Minibinder variants against an Actinomycetota MmcQ/YjbR family DNA-binding protein

Target sequence: MLGLDDLRAYANALPEVEEKTHFRLPSFAVRGEPFAGLERGETTAIVAVDRETAGAAVAEDPATYEEVWRNAGRPIWVGVRVRLASVPAERLRELVEAAWRNKAPNRVVAAYDAER

Starting minibinder sequence (74 residues): DEEEMRRFDRRLERFAREQARKAREGTREEAERAVSQIGFHYEEPEPGDPPLEREGRRRLNAILAQAARDVDAR

Co-folded model of the target and the binder:
């Protein structure tokens, strides 16, 4: 079963990542933009991927993944919620990286890709 | 503890207000992205939440709602 240590390891493997805390819950940001974090109860994580990536994940396994919208008078897109008890380790790693790519400056992403 | 929570709450509120300012600037897409960053930290208050967390969540939610309205008014 995956947990905070796994999320932290996947996030910190990426460049320019800083761990932060909000409401006593850990989250990870790149250049000040949050892209991954735990939710209350610590059984789910939110990863800030785009709509296409989230939709693909939900289609793969709607019991594990759920689109996240906030209701603030209208729907606000956030990303995908991931159930940590059922998500495969490699898939969580991929989604964390996808969220990072979605939020990181293009220059940071290009430098990362050049080193690989 | 309560003092650590107050310091954290102030930092998150400053972040949210900075994103709200960015939502009034830039392209519509950039503004919506800024609103989404506020929304990332949002969770509904629950009866069992510590009082300072409930209040912090209410303030964050108010900032998010106003930022979304500001984007829509552009």
């Amino acid at each position: 079963m995956l947990g905070l240590d796994d999320l932290r390891a996947y996030a910190n493997a990426l460049p320019e990542v800083e761990e932060k805390t909000h409401f006593r819950l850990p989250s990870f940001a790149v250049r000040g933009e949050p892209f991954a974090g735990l939710e209350r109860g610590e059984t789910t994580a939110i990863v800030a991927v785009d709509r296409e990536t989230a939709g693909a994940a939900v289609a793969e396994d709607p019991a594990t993944y759920e689109e996240v919208w906030r209701n603030a008078g209208r729907p606000i897109w956030v990303g995908v919620r991931v159930r940590l008890a059922s998500v495969p380790a490699e898939r969580l790693r991929e989604l964390v990286e996808a969220a990072w790519r979605n939020k990181a400056p293009n220059r940071v992403v290009a430098a990362y890709d050049a080193e690989r | 503890d309560e003092e650590e929570m107050r310091r954290f709450d102030r930092r998150l509120e400053r972040f949210a207000r900075e994103q709200a300012r960015k939502a009034r600037e830039g392209t519509r897409e950039e503004a919506e992205r800024a609103v989404s960053q506020i929304g990332f930290h949002y969770e509904e208050p629950e009866p069992g939440d510590p009082p300072l967390e409930r209040e912090g969540r209410r303030r964050l939610n108010a900032i998010l709602a106003q930022a979304a309205r500001d984007v829509d008014a552009r």

The site on this MmcQ/YjbR family protein centered on a nonpolar strand surface (P34, F35, A36, I46, I76, V78), bordered by H22, F23 and the arginines R24, R40, R70 and R74. The starting binder laid helix 2 across the strands and helix 1 beside target F23. The loop after helix 2 met target R40, and helix 3 reached target F23, A72 and R74.

All structures and outcomes were computational predictions, not laboratory measurements. Each variant was made by mutating the current lead, initially the starting binder, and was compared with it.

1. H41L+E43Y+E44Q replaced a histidine hydrogen-bonded to target H22 and two glutamates that held target R40, E43 by a salt bridge and E44 through its backbone. The variant ranked level with the start and was not kept. Binder L41 still lay against target H22, but the loop positions lost their bonds to R40. A new hydrogen bond from binder Q37 to target K103 may have compensated.

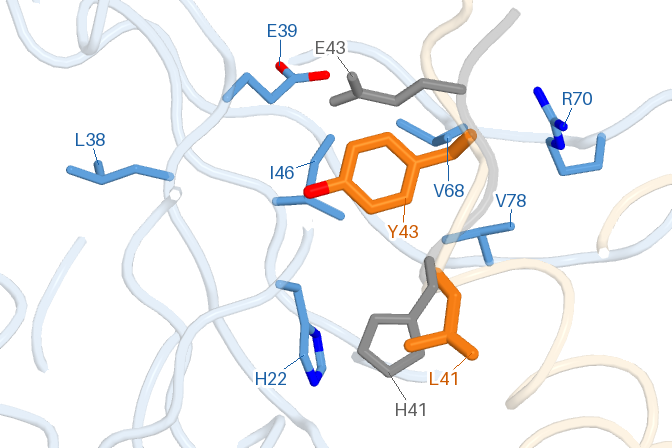
E43Y and H41L are shown near target H22, L38 and E39, with the old binder overlaid on the new pose, old side chains gray, new ones orange and target residues blue. These views use one predicted model apiece and draw its polar contacts as dashes; some don't hold up in repeat predictions, and the text doesn't count them.

2. V35L lengthened a helix 2 side chain that rested on target I76. It ranked higher and became the current lead. Leucine kept the same partner, so the gain probably came from a closer nonpolar fit or from leucine's greater preference for helices.

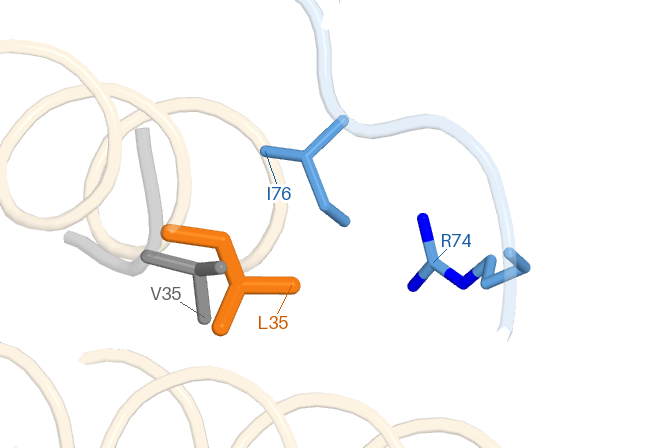
V35L is shown with target R74 and I76.

3. D1Y changed the binder's first residue, which only grazed target R24. The mutation was computed to be strongly unfavorable. Tyrosine settled against R24, a contact that did not explain so large a drop.

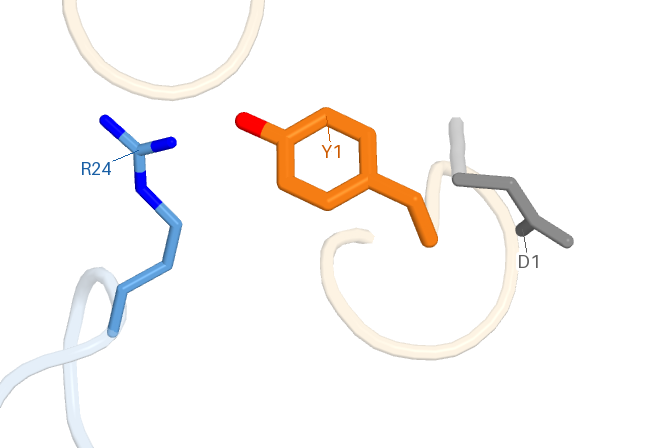
D1Y is shown beside target R24.

4. L12S+L35Y+H41T altered three packing residues: L12 against target H22 and F23, L35 against target I76, and H41 against target H22 and P34. The variant ranked far lower. Each new residue still touched the target, but the pose shifted and binder E32 lost its salt bridge to target R74. Two smaller polar side chains and a bulkier aromatic may have upset the fit, though no single mutation could be blamed.

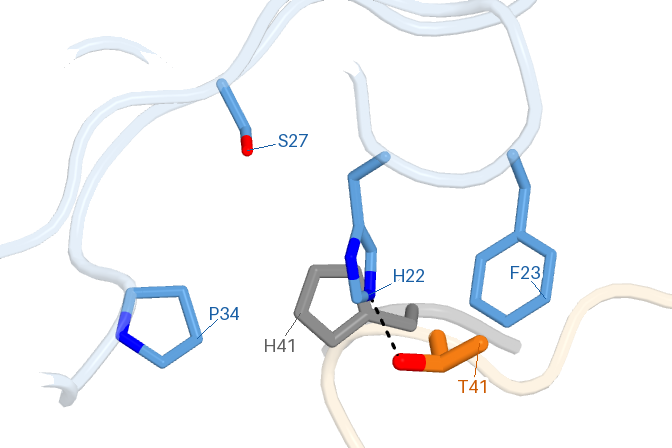
H41T is shown among target H22, F23, S27 and P34.

5. Y42A removed the ring from a loop residue that leaned on target R70 and hydrogen-bonded to it through the backbone. This variant ranked far higher and was carried forward. Alanine still touched R70, without that bond, while binder R57, L60 and L64 gained contacts with target R40, F23 and R70, respectively. Removing bulk plausibly let helix 3 sit closer.

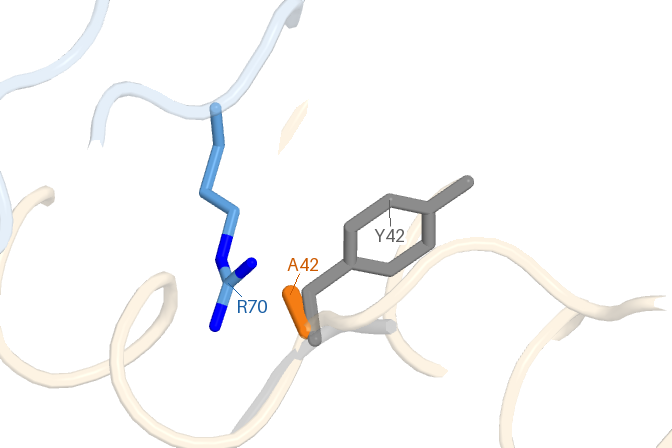
Y42A is shown next to target R70.

6. F40V shrank the helix 2 residue that spread over target P34 through G37, I46 and A48. The ranking hardly moved, and the current lead stayed. Valine retained only the P34 contact and the backbone hydrogen bond to target R70. The contacts did not explain why so much packing was dispensable.

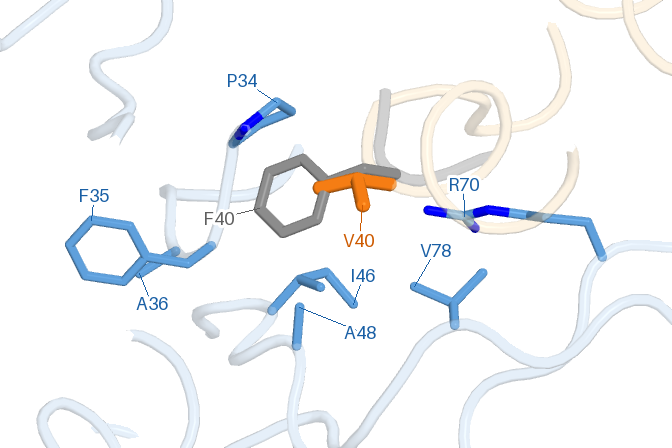
F40V is shown with target P34, F35, A36, I46 and A48.

7. E44L changed a loop residue whose backbone hydrogen-bonded to target R40. It was computed to be neutral and was not adopted. Leucine made the same bond, suggesting that the main chain mattered more here than the side chain.

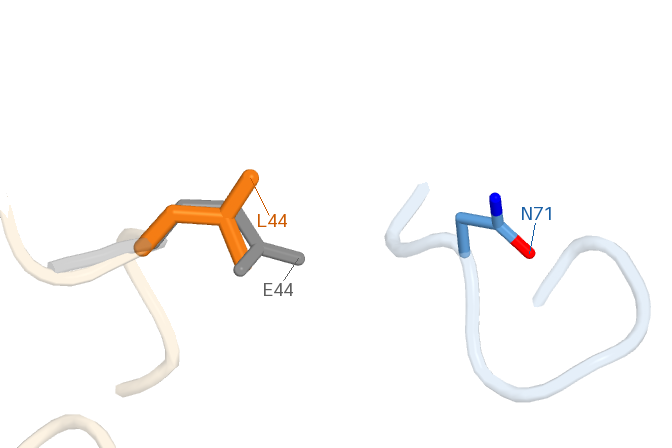
E44L is shown near target N71.

8. L60E put a charge on helix 3 where leucine had lain against target F23. The result was computed to be strongly unfavorable. Glutamate hydrogen-bonded to target H22 instead, and helix 1 lost contacts with target T21, H22 and R24. A carboxylate was probably costly to shield from water beside the F23 ring.

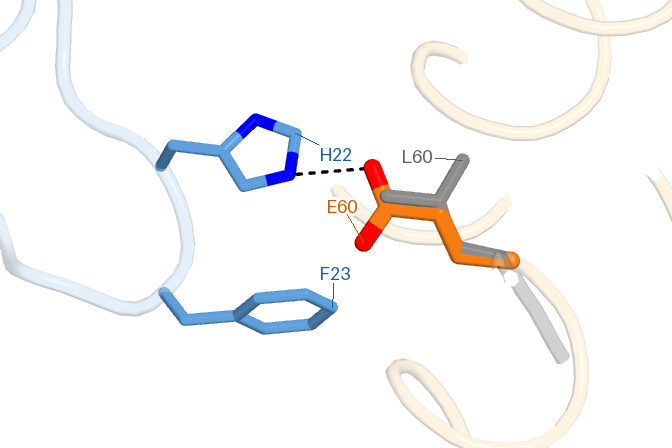
L60E is shown with target H22 and F23.

9. S36L replaced a helix 2 serine that hydrogen-bonded to the backbone of target W77. The variant ranked lower. Leucine touched target W77 and V78, but this packing apparently did not repay the loss of the hydroxyl's bond.

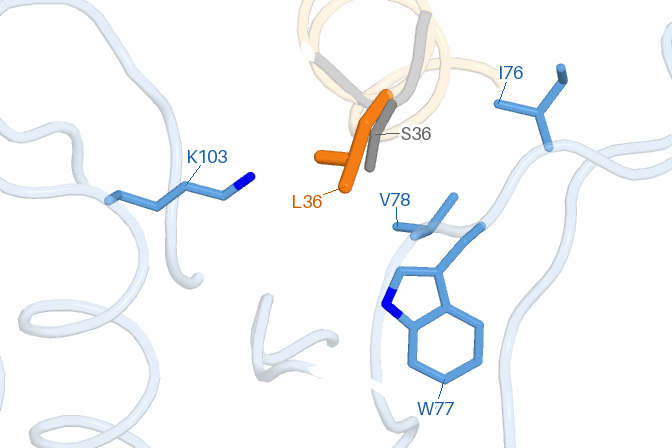
S36L is shown alongside target I76, W77, V78 and K103.

10. F8E+Q37N+L60M changed residues that touched target T21, E33 and F23, respectively. The combination was computed to be favorable and became the current lead. Binder E8 hydrogen-bonded to target T21, N37 bonded to target K103 and touched P34, and M60 only brushed target F23. Binder D9 also gained a salt bridge to target R24. The added polar contacts may have helped, but no mutation was tested alone.

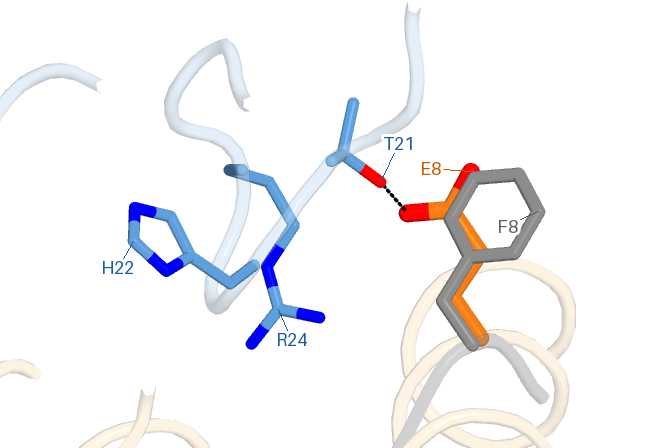
F8E is shown with target T21, H22 and R24.

11. E8Y+E43D+L64Q altered the hydrogen-bond partner of target T21, a salt-bridge partner of target R40, and a leucine lying across target R70, A72 and I76. It ranked below the current lead. Binder Y8 touched T21 without bonding, D43 bridged both R40 and R70, and Q64 lost I76. The salt bridge from binder D9 to target R24 also disappeared. The losses on helices 1 and 3 perhaps outweighed the added bridge.

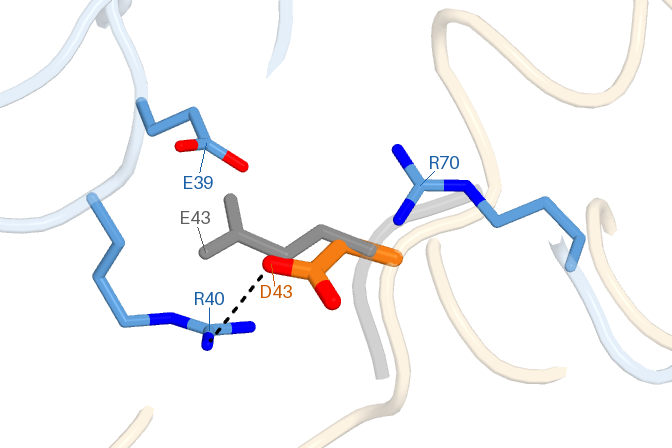
E43D is shown among target E39, R40 and R70.

12. E46K reversed the charge of a loop residue salt-bridged to target R40. The variant ranked about the same and was set aside. Lysine stayed against R40 despite their like charges, possibly because binder E43 and D49 still balanced the arginine.

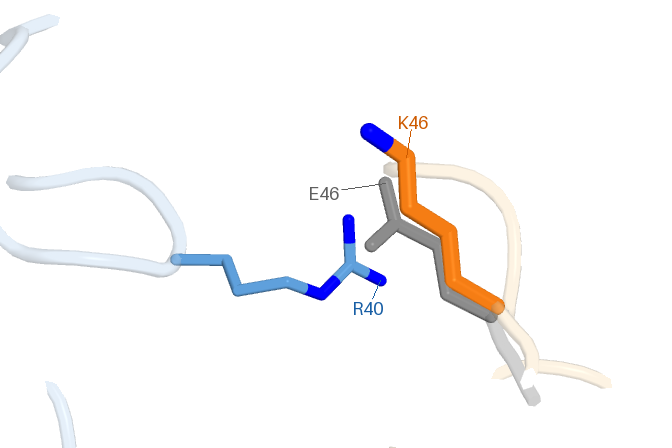
E46K is shown beside target R40.

13. M5Q+D9N+R28P changed two helix 1 residues bonded to target R24 and a helix 2 arginine with no lasting target contact. Together they were computed to be neutral and were not kept. Binder Q5 still touched R24, N9 lost the salt bridge, and P28 had no steady partner. The bonds to R24 seemed dispensable, although new packing on target H22 and F23 may have offset their loss.

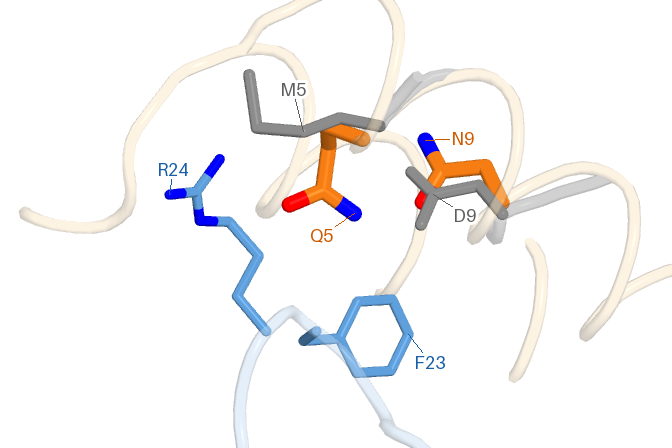
M5Q and D9N are shown with target F23 and R24.

14. E18R reversed a helix 1 charge that had no regular partner on the target. The ranking was essentially unchanged, so glutamate stayed. Arginine found no partner either, as expected for a position outside the interface.

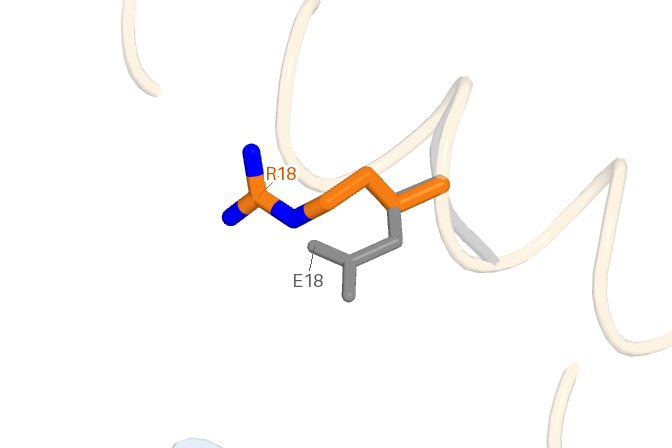
E18R is shown with no target residue near enough to draw.

15. F40M exchanged the ring covering the target's nonpolar strand surface for a flexible side chain. It ranked level with the current lead, which was retained. Methionine reached target P34, F35, A36, I46 and V78. Together with F40V, this suggested that a nonpolar residue here need not be aromatic.

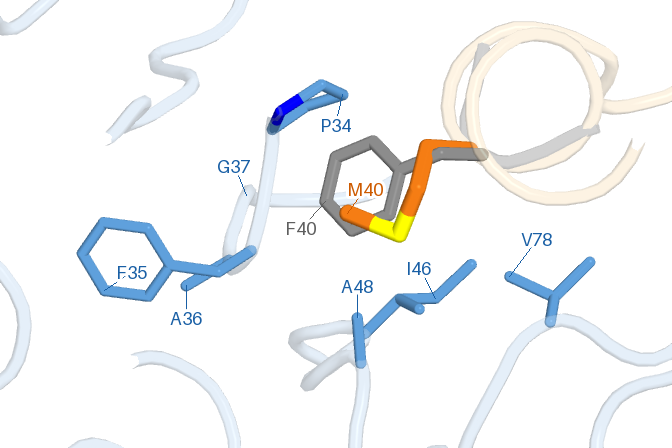
F40M is shown with target P34, F35, A36, I46 and V78.

16. D9Y+G39A+M60L changed the aspartate paired with target R24, a glycine whose backbone bonded to target R70, and the methionine skimming target F23. The set was computed to be neutral and was not carried forward. Binder Y9 and L60 lay against F23, while A39 kept the backbone bond and touched target R70 and I76. This packing may have balanced the lost bonds to R24 and reduced loop contacts.

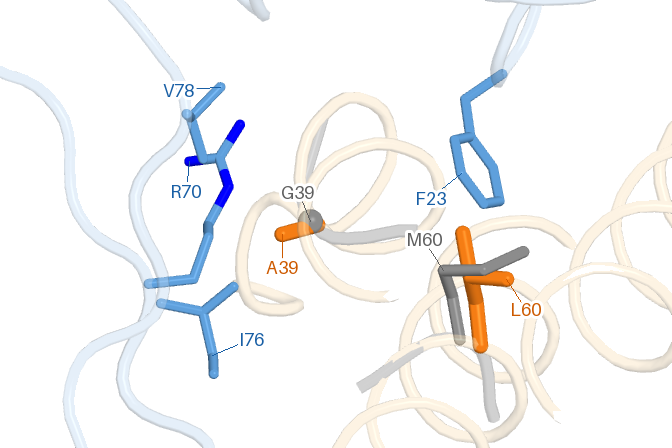
G39A and M60L are shown with target F23, R70, I76 and V78.

17. G39E added a long acidic side chain at that same helix 2 glycine, which met target R70 through its backbone. The variant ranked far lower. Glutamate formed a salt bridge with R70 and touched target V78, but the backbone bond was lost, as were helix 1 bonds to target R24. A space that accepted alanine was probably too tight or too nonpolar for glutamate.

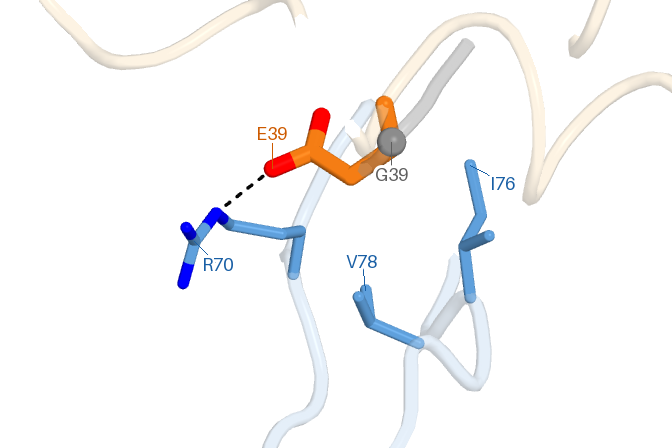
G39E is shown among target R70, I76 and V78.

18. A68V enlarged a helix 3 residue that scarcely reached target A72, R74 and I76. It ranked about the same, and alanine was retained. Valine made fuller contact with R74 and I76, which apparently added little.

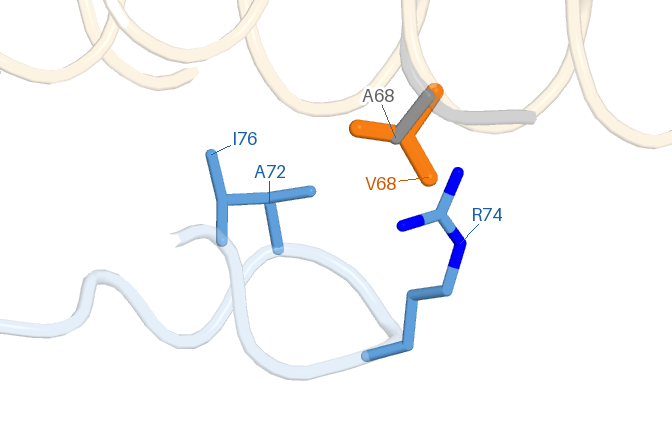
A68V is shown near target A72, R74 and I76.

The best design overall was variant 10, which carried F8E+V35L+Q37N+Y42A+L60M. It ranked far higher than the start, and its interface was predicted with confidence.

Final sequence: DEEEMRREDRRLERFAREQARKAREGTREEAERALSNIGFHAEEPEPGDPPLEREGRRRMNAILAQAARDVDAR

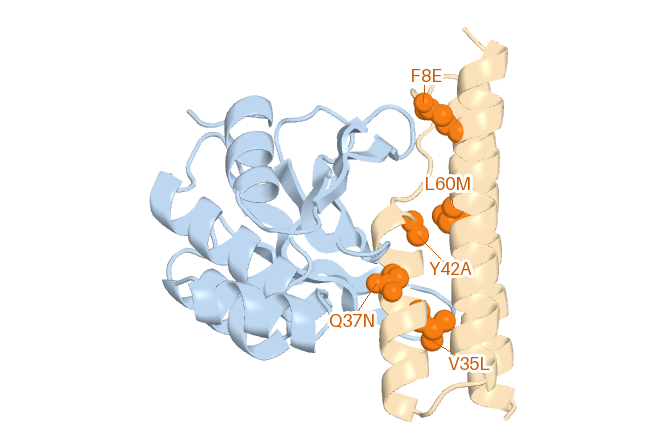
The final complex is shown with the target pale blue, the binder pale orange and side chains that differ from the start as orange spheres.

The predictions favored a binder anchored by helix 2, with leucine at 35 against target I76, serine at 36 bonding to the target W77 backbone, and a small residue at 39 presenting its backbone to target R70. Binder position 40 covered the nonpolar strands and accepted phenylalanine, methionine or valine. Alanine in place of tyrosine at binder position 42 gave the largest predicted gain, and position 60 suited leucine or methionine near target F23. Binder E8 and N37, bonding to target T21 and K103, were favored as part of a combination. The binder's acidic loop complemented target R40 but tolerated the loss of individual charges.

The predictions argued against glutamate at binder positions 39 and 60, leucine at 36 and, for unclear reasons, tyrosine at 1. At 36, 39 and 60, a new contact did not appear to make up for the backbone bond or nonpolar packing it displaced.